Redesigning a minibinder against a Paenibacillus thioredoxin family protein

Target sequence: MKSISAQQLIDQVQDGTLRDRLDAVYVYSPLCGTCALGETMLTIALEALPQCRVYRMNINDAAKAAILLQITSVPCLIIWDRQDTSAPAQYIYAMQSVTYLYEQLSRGRG

Starting binder sequence: GRRLAELRRRLERLLAEIDAEVVRKVRSGEASSYAIRRFLAAFMMYRRVRDEREAERAIRYARRVLRAARQ

A model of the two together, with the target as the first chain:
Amino acid sequence: MKSISAQQLIDQVQDGTLRDRLDAVYVYSPLCGTCALGETMLTIALEALPQCRVYRMNINDAAKAAILLQITSVPCLIIWDRQDTSAPAQYIYAMQSVTYLYEQLSRGRG
Amino acid sequence: GRRLAELRRRLERLLAEIDAEVVRKVRSGEASSYAIRRFLAAFMMYRRVRDEREAERAIRYARRVLRAARQ
């Protein structure tokens, strides 16, 4: 899973190019044990979604991005609909299961 | 029909049990790439089910995967 910096994410939100470049962002902290499990579950789901573009972002370096995107806790998976650019982003804070993550990531793609 | 819908629900329940077993093994550091690939194969069979025959095949496979995941 590739990394994205907070500044890169902010720039893409502000210039309107975000949905051309990515499908989701997994927001984590290195100090968060449940974030490590969630990332592994997400990586398993992504093996079945090879065209899904998911990036990881460290919240500890991301205060402006957290405010801009209204991120309230970690782990957080934020999903943007590629086809319906007017749809709000979906925020997932509970990594319920691998199948659940797969289903959430597959709904927003064409 | 009704029979296919019942088979799909049974398969979904089997997949949920496999998913839970895989997650438990990931949490404990015991998950193998082989176990993960078998889970994904069962899930992809489920996604492709179009009729009762395919559903029954997927159920048989999912049962084997679940047994292996439980040891």
């Amino acid at each position: 899973m590739k990394s994205i910096s907070a500044q890169q994410l902010i720039d893409q939100v502000q210039d309107g190019t975000l949905r051309d470049r990515l499908d989701a962002v997994y927001v984590y902290s290195p100090l968060c044990g449940t974030c490590a499990l969630g990332e592994t579950m997400l990586t398993i789901a992504l093996e079945a979604l090879p065209q899904c573009r998911v990036y990881r972002m460290n919240i500890n370096d991301a205060a402006k991005a957290a405010i801009l995107l209204q991120i309230t806790s970690v782990p957080c998976l934020i999903i943007w609909d590629r086809q319906d650019t007017s749809a709000p982003a979906q925020y997932i804070y509970a990594m319920q299961s691998v199948t659940y993550l797969y289903e959430q990531l597959s709904r927003g793609r064409g | 029909g009704r029979r296919l819908a019942e088979l799909r629900r049974r398969l979904e329940r089997l997949l949920a049990e496999i998913d839970a077993e895989v997650v438990r093994k990931v949490r404990s550091g015991e998950a193998s790439s082989y176990a993960i690939r078998r889970f994904l194969a069962a899930f992809m069979m489920y996604r492709r089910v179009r009729d009762e025959r395919e559903a029954e095949r997927a159920i048989r496979y999912a049962r084997r995967v679940l047994r292996a995941a439980r040891q």

The target is a thioredoxin family protein from Paenibacillus, possibly one domain of it. The site combines two helical stretches: target L37, T40, M41, I44, E47 and A48, and target V98, T99, Y102 and E103, preceded by S97 in a loop. The 71-residue binder meets them with its first two helices.

All structures and changes in binding described here come from computation, not measurement. Each mutant is compared with the reference, the best design so far. Replacements are always in the binder, and target residues are marked as such.

1. What does D19F, in helix 1, do to the starting design? Result: predicted binding is greatly reduced. D19 lies against target S97 and V98, hydrogen bonding to the backbone of target V98 and T99 and to the latter's side chain. The mutant cannot be placed reliably, plausibly because a bulky phenyl ring cannot accept those bonds.

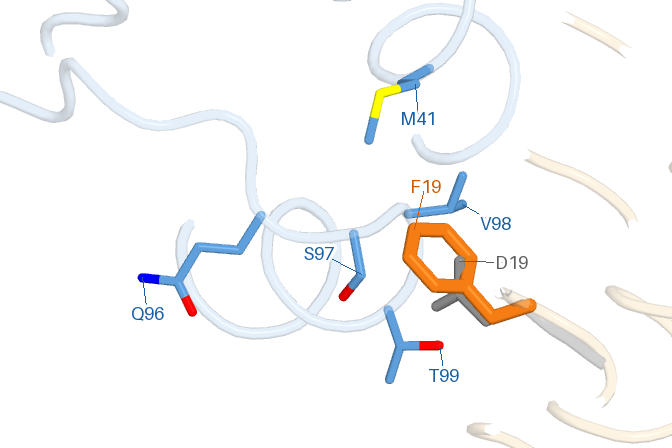
D19F laid onto the reference pose near target S97, V98 and T99, with the old side chain gray, the new one orange and target residues blue. Throughout, dashed lines are the polar contacts of just the one model drawn; the text counts only contacts that most of the models share.

2. How does V26A/F43Y/E52P fare? Result: predicted binding is improved, and this mutant becomes the reference. In helix 2, Y43 keeps the ring's contacts with target T99 and Y102 and adds a hydrogen bond to target E103. In helix 1, V26 rests on target L37 and T40, whereas A26 only grazes target T40 and I44. Position 52, in helix 3, makes no lasting contact either way. The new bond is an appealing explanation, but no replacement is tested alone.

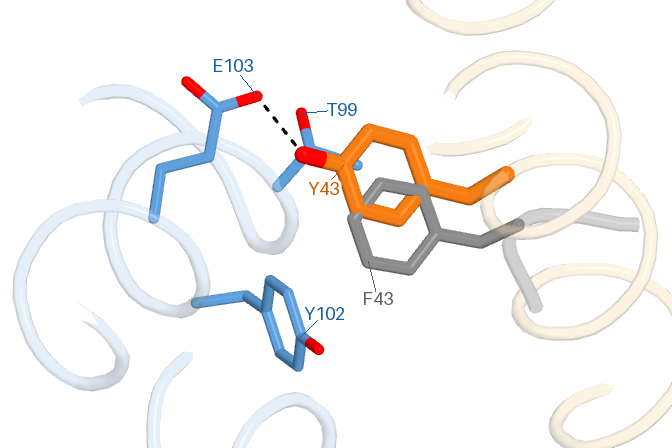
F43Y beside target T99, Y102 and E103.

3. What follows from reversing a helix 1 charge with R27E? Result: a large reduction in predicted binding. R27 lies across target L37 and T40, while E27 just brushes the leucine. A carboxylate probably suits this uncharged patch poorly.

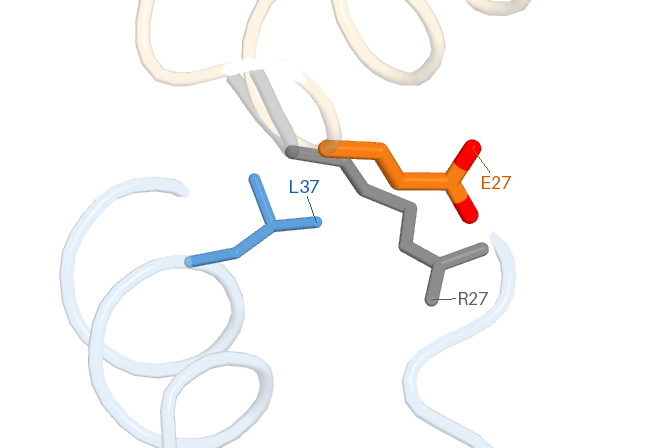
R27E near target L37, with the old binder laid onto the new pose.

4. Can glutamine stand in for tyrosine in Y43Q? Result: predicted binding falls sharply. No dependable binding mode emerges. Glutamine can form hydrogen bonds, so the likelier loss is the aromatic ring against target T99 and Y102.

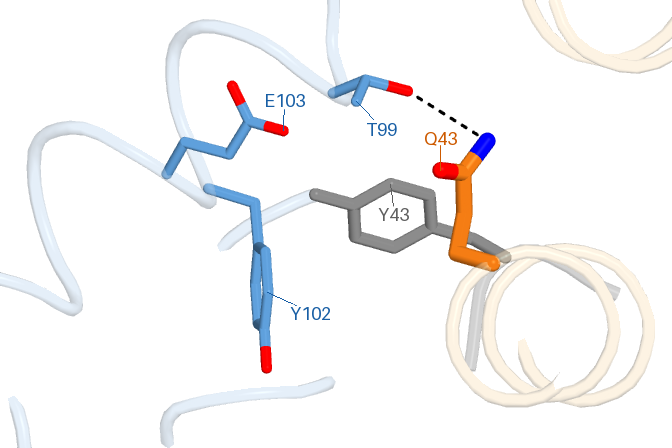
Y43Q with target T99, Y102 and E103.

5. What happens with V23W/F39M/Y43Q? Result: predicted binding is much reduced. In the reference, V23 touches target M41, and F39 in helix 2 touches target I44, V98 and T99. The mutant's placement is uncertain. Since Y43Q is damaging alone, the other two replacements cannot be judged.

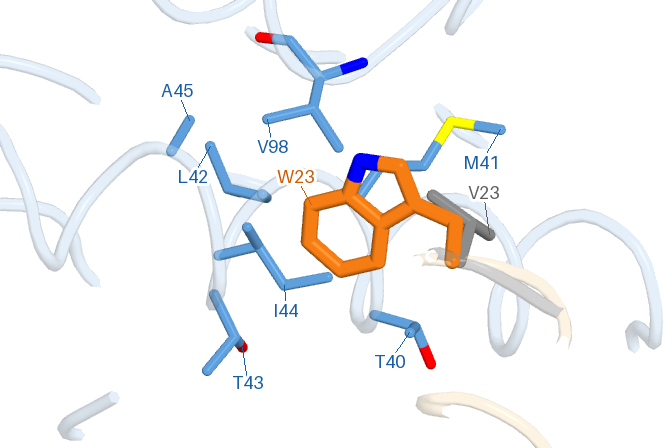
V23W laid onto the reference pose among target T40, M41, I44 and V98.

6. How does D19N/R27K/F39H compare? Result: predicted binding is about unchanged, and the reference stays. N19 loses the aspartate's hydrogen bonds and skims target Q96 and S97, K27 leaves target L37 and T40, and H39 keeps target V98 and T99 but not I44. The binder shifts, bringing A26 onto target L37 and I36 onto target M41 and V98, which may offset the losses.

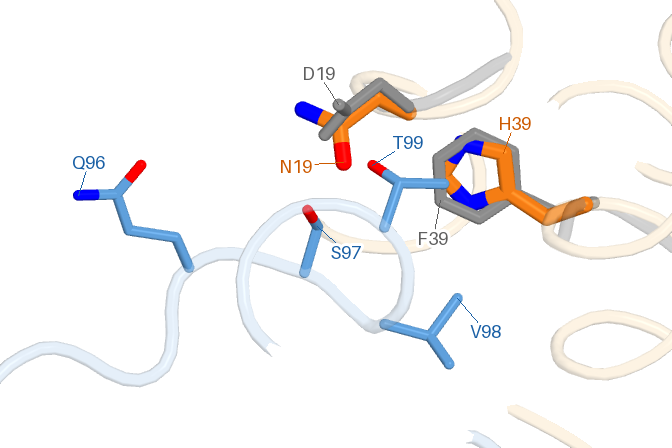
F39H and D19N near target Q96, S97, V98 and T99, with the old binder laid onto the new pose.

7. What is the effect of D19E/L40D/Y43Q? Result: predicted binding drops steeply. The complex cannot be modelled with confidence. L40D puts a charge where helix 2 meets target A48, which could be costly, but Y43Q may suffice to explain the drop, and the effect of D19E cannot be separated.

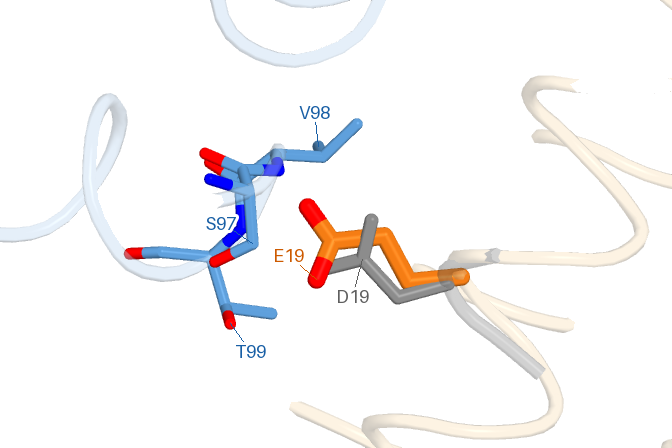
D19E laid onto the reference pose by target S97, V98 and T99.

8. What does D19N do alone? Result: it greatly reduces predicted binding. Although asparagine is nearly the size of aspartate, the binder finds no reliable position. This suggests that the backbone NH groups of target V98 and T99, at the start of a helix, favor a negative charge. Mutant 6 may tolerate N19 because it sits differently.

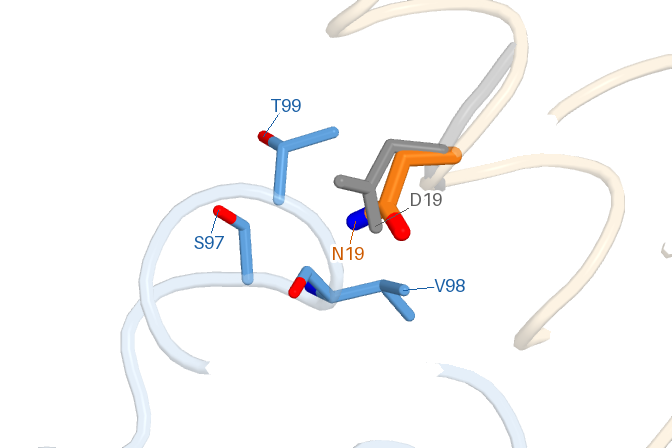
D19N laid onto the reference pose by target S97, V98 and T99.

9. How does a neutral amide perform in R27Q? Result: predicted binding improves, and Q27 joins the reference. Glutamine covers target L37 and T40 as arginine does, while binder R47 loses a hydrogen bond to target Y102. These contacts do not explain the gain, though the patch may prefer an uncharged neighbor.

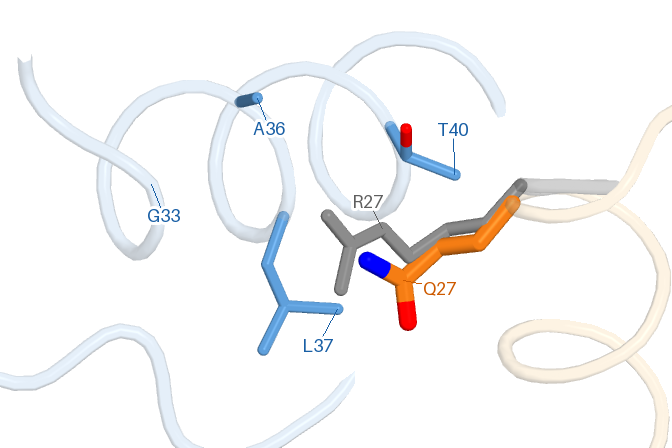
R27Q with target G33, A36, L37 and T40.

10. Does moving a side-chain branch with I36L, in helix 2, matter? Result: predicted binding is strongly reduced. L36 keeps target I44 and adds target M41, but the binder shifts. Its R37 gains a salt bridge to target E47, while D19 loses its hold on target S97 and V98, including a backbone hydrogen bond. That loss apparently outweighs the new contacts.

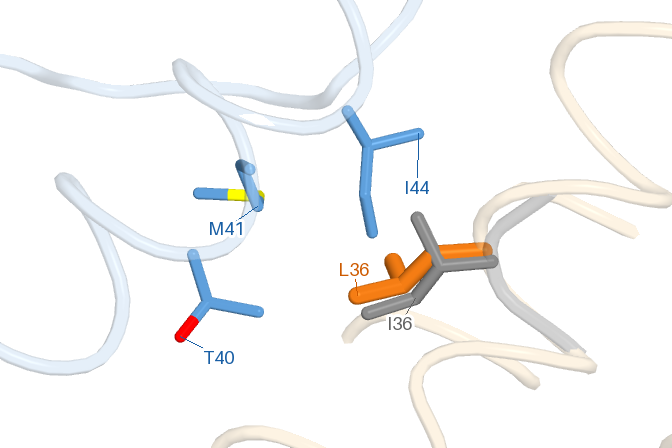
I36L near target T40, M41 and I44, with the old binder laid onto the new pose.

11. What comes of adding three glutamates with R3E/M44E/R57E? Result: predicted binding is far lower. Positions 3 and 57, in helices 1 and 3, have no steady contact before or after. In helix 2, E44 touches target Y102 as M44 does and adds a hydrogen bond, but F39 loses target I44 and R47 loses target Y102. Either the local change or the more negative overall charge could be responsible.

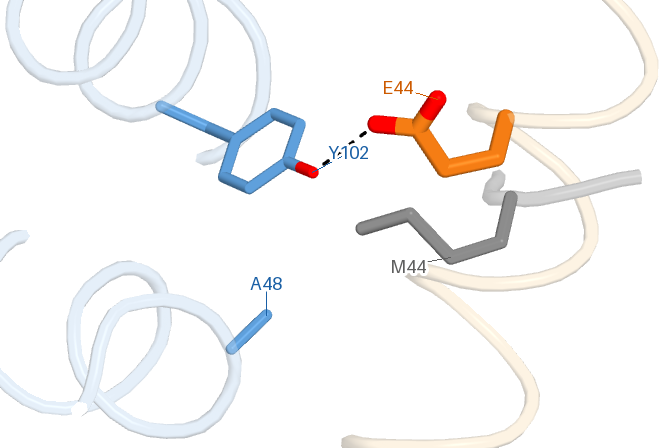
M44E beside target A48 and Y102.

12. What if an aromatic side chain turns aliphatic, as in F39L? Result: a large loss of predicted binding. L39 still meets target V98 and T99 but no longer reaches target I44. The phenyl ring seems valuable for spanning both target helices.

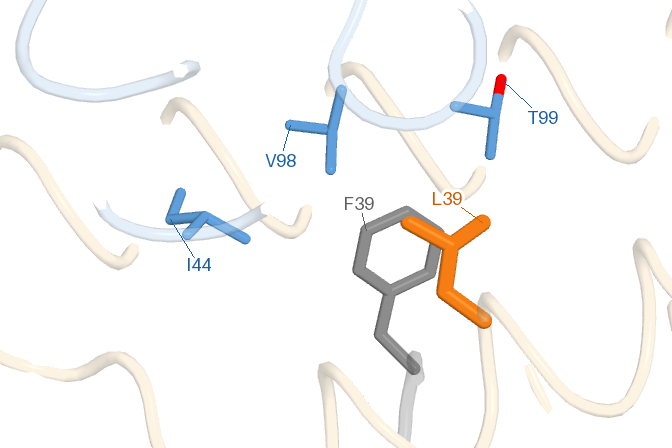
F39L with target I44, V98 and T99.

13. How does D19E behave by itself? Result: predicted binding is improved, making this the new reference. E19 keeps the charge, the contacts with target S97 and V98, and the bond to the latter's backbone, though the bonds to target T99 disappear. Binder I36 gains target E47. The longer side chain may let the helices settle better, but the contacts give no clear reason.

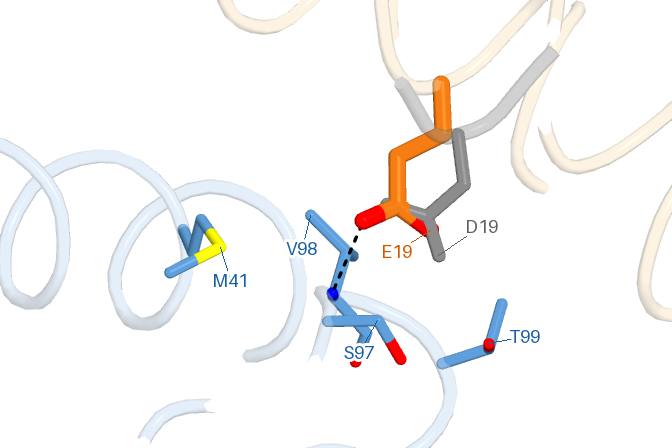
D19E among target M41, S97, V98 and T99.

14. What does V22E do in helix 1? Result: predicted binding is heavily reduced. Both side chains only graze target I44, yet V23 loses target M41, Q27 loses target L37 and R47 loses target Y102. A charge beside this hydrophobic surface may unsettle the wider interface.

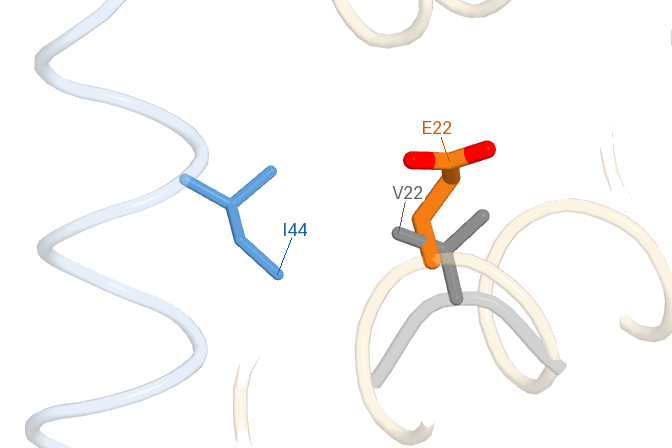
V22E next to target I44.

15. How does exchanging acid for amide with E19Q turn out? Result: predicted binding falls a long way. Q19 retains the glutamate's contacts and even adds a hydrogen bond to the backbone of target T99, so lost contacts are no explanation. Together with D19N, this points to the charge itself.

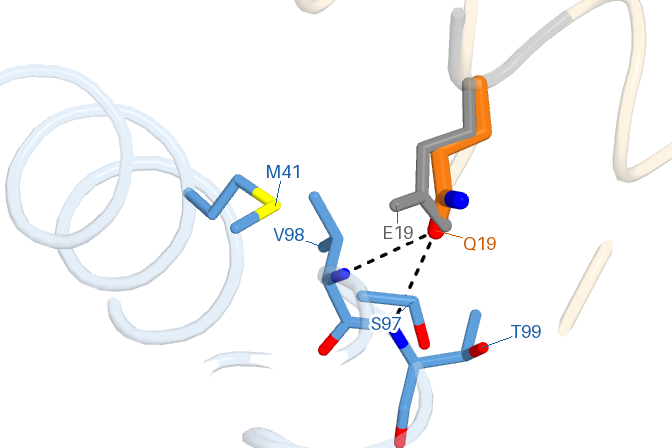
E19Q among target M41, S97, V98 and T99.

16. What about a small hydrophobic side chain, with Q27V? Result: predicted binding is essentially the same, and Q27 is retained. V27 keeps target T40 but gives up target L37. Its tolerance fits the idea that this position prefers to be uncharged.

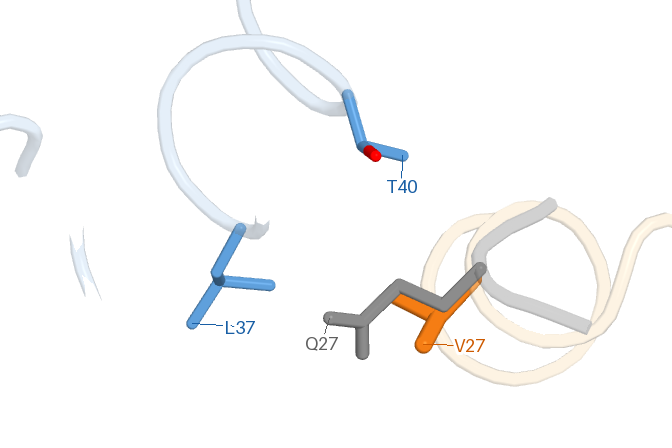
Q27V beside target L37 and T40.

17. What follows from removing a methyl group with A26G? Result: predicted binding is reduced. The faint contact with target T40 remains, but both position 26 and F39 lose touch with target I44. Glycine may also make helix 1 less stable.

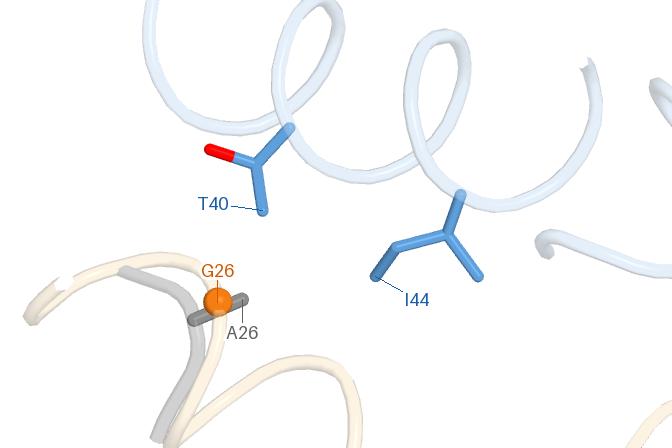
A26G near target T40 and I44.

18. How does a branched side chain do in F39I? Result: predicted binding is markedly reduced. F39 touches target I44 and V98, whereas I39 makes no steady contact. As with leucine, a shorter aliphatic group appears unable to bridge the two helices.

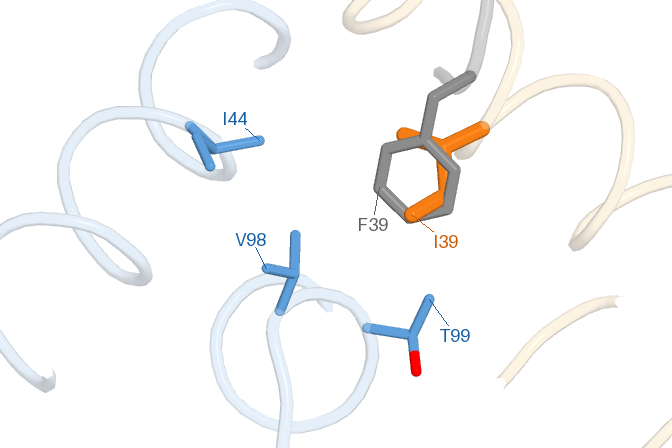
F39I with target I44, V98 and T99.

19. What does R47A, in helix 2, change? Result: predicted binding suffers a large reduction. R47 leans on target Y102 and forms a salt bridge with target E103. Alanine does neither, so both reach and positive charge probably contribute.

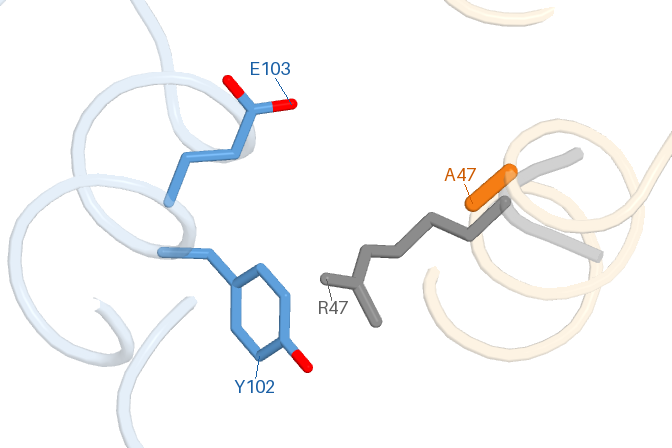
R47A beside target Y102 and E103.

The best design is mutant 13, which carries D19E/V26A/R27Q/F43Y/E52P relative to the start. Its predicted binding is greatly improved over the starting design, and its interface is modelled with confidence.

Final binder sequence: GRRLAELRRRLERLLAEIEAEVVRKAQSGEASSYAIRRFLAAYMMYRRVRDPREAERAIRYARRVLRAARQ

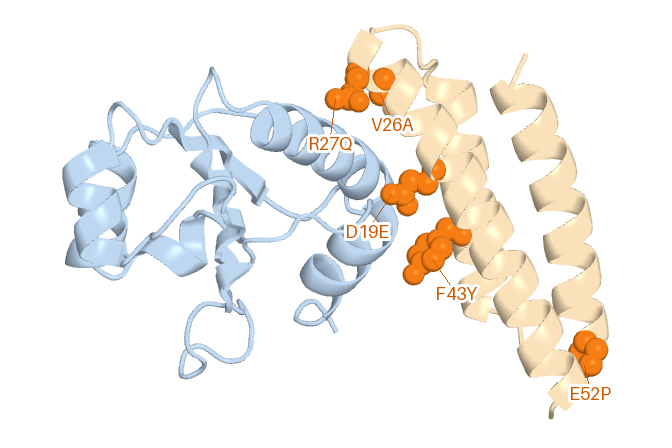
The final complex, with the target pale blue, the binder pale orange and side chains that differ from the start as orange spheres.

On binder helix 1, the predictions favor an acid at position 19, preferably glutamate, facing the backbone of target V98. They also favor an uncharged residue at 27, glutamine or valine, against target T40, and alanine over glycine at 26. V23 covers target M41, though it is never varied alone.

On helix 2, they favor isoleucine at 36 against target I44, phenylalanine at 39 spanning target I44 and V98, and tyrosine at 43 with arginine at 47, both engaging target Y102 and E103. L40 and M44 complete the surface, with their separate contributions untested.

In this binding mode, the predictions argue against an amide or phenyl ring at 19, glutamate at 22 or 27, leucine at 36, leucine or isoleucine at 39, glutamine at 43 and alanine at 47. Several of these look conservative, but this site appears sensitive to both exact shape and charge.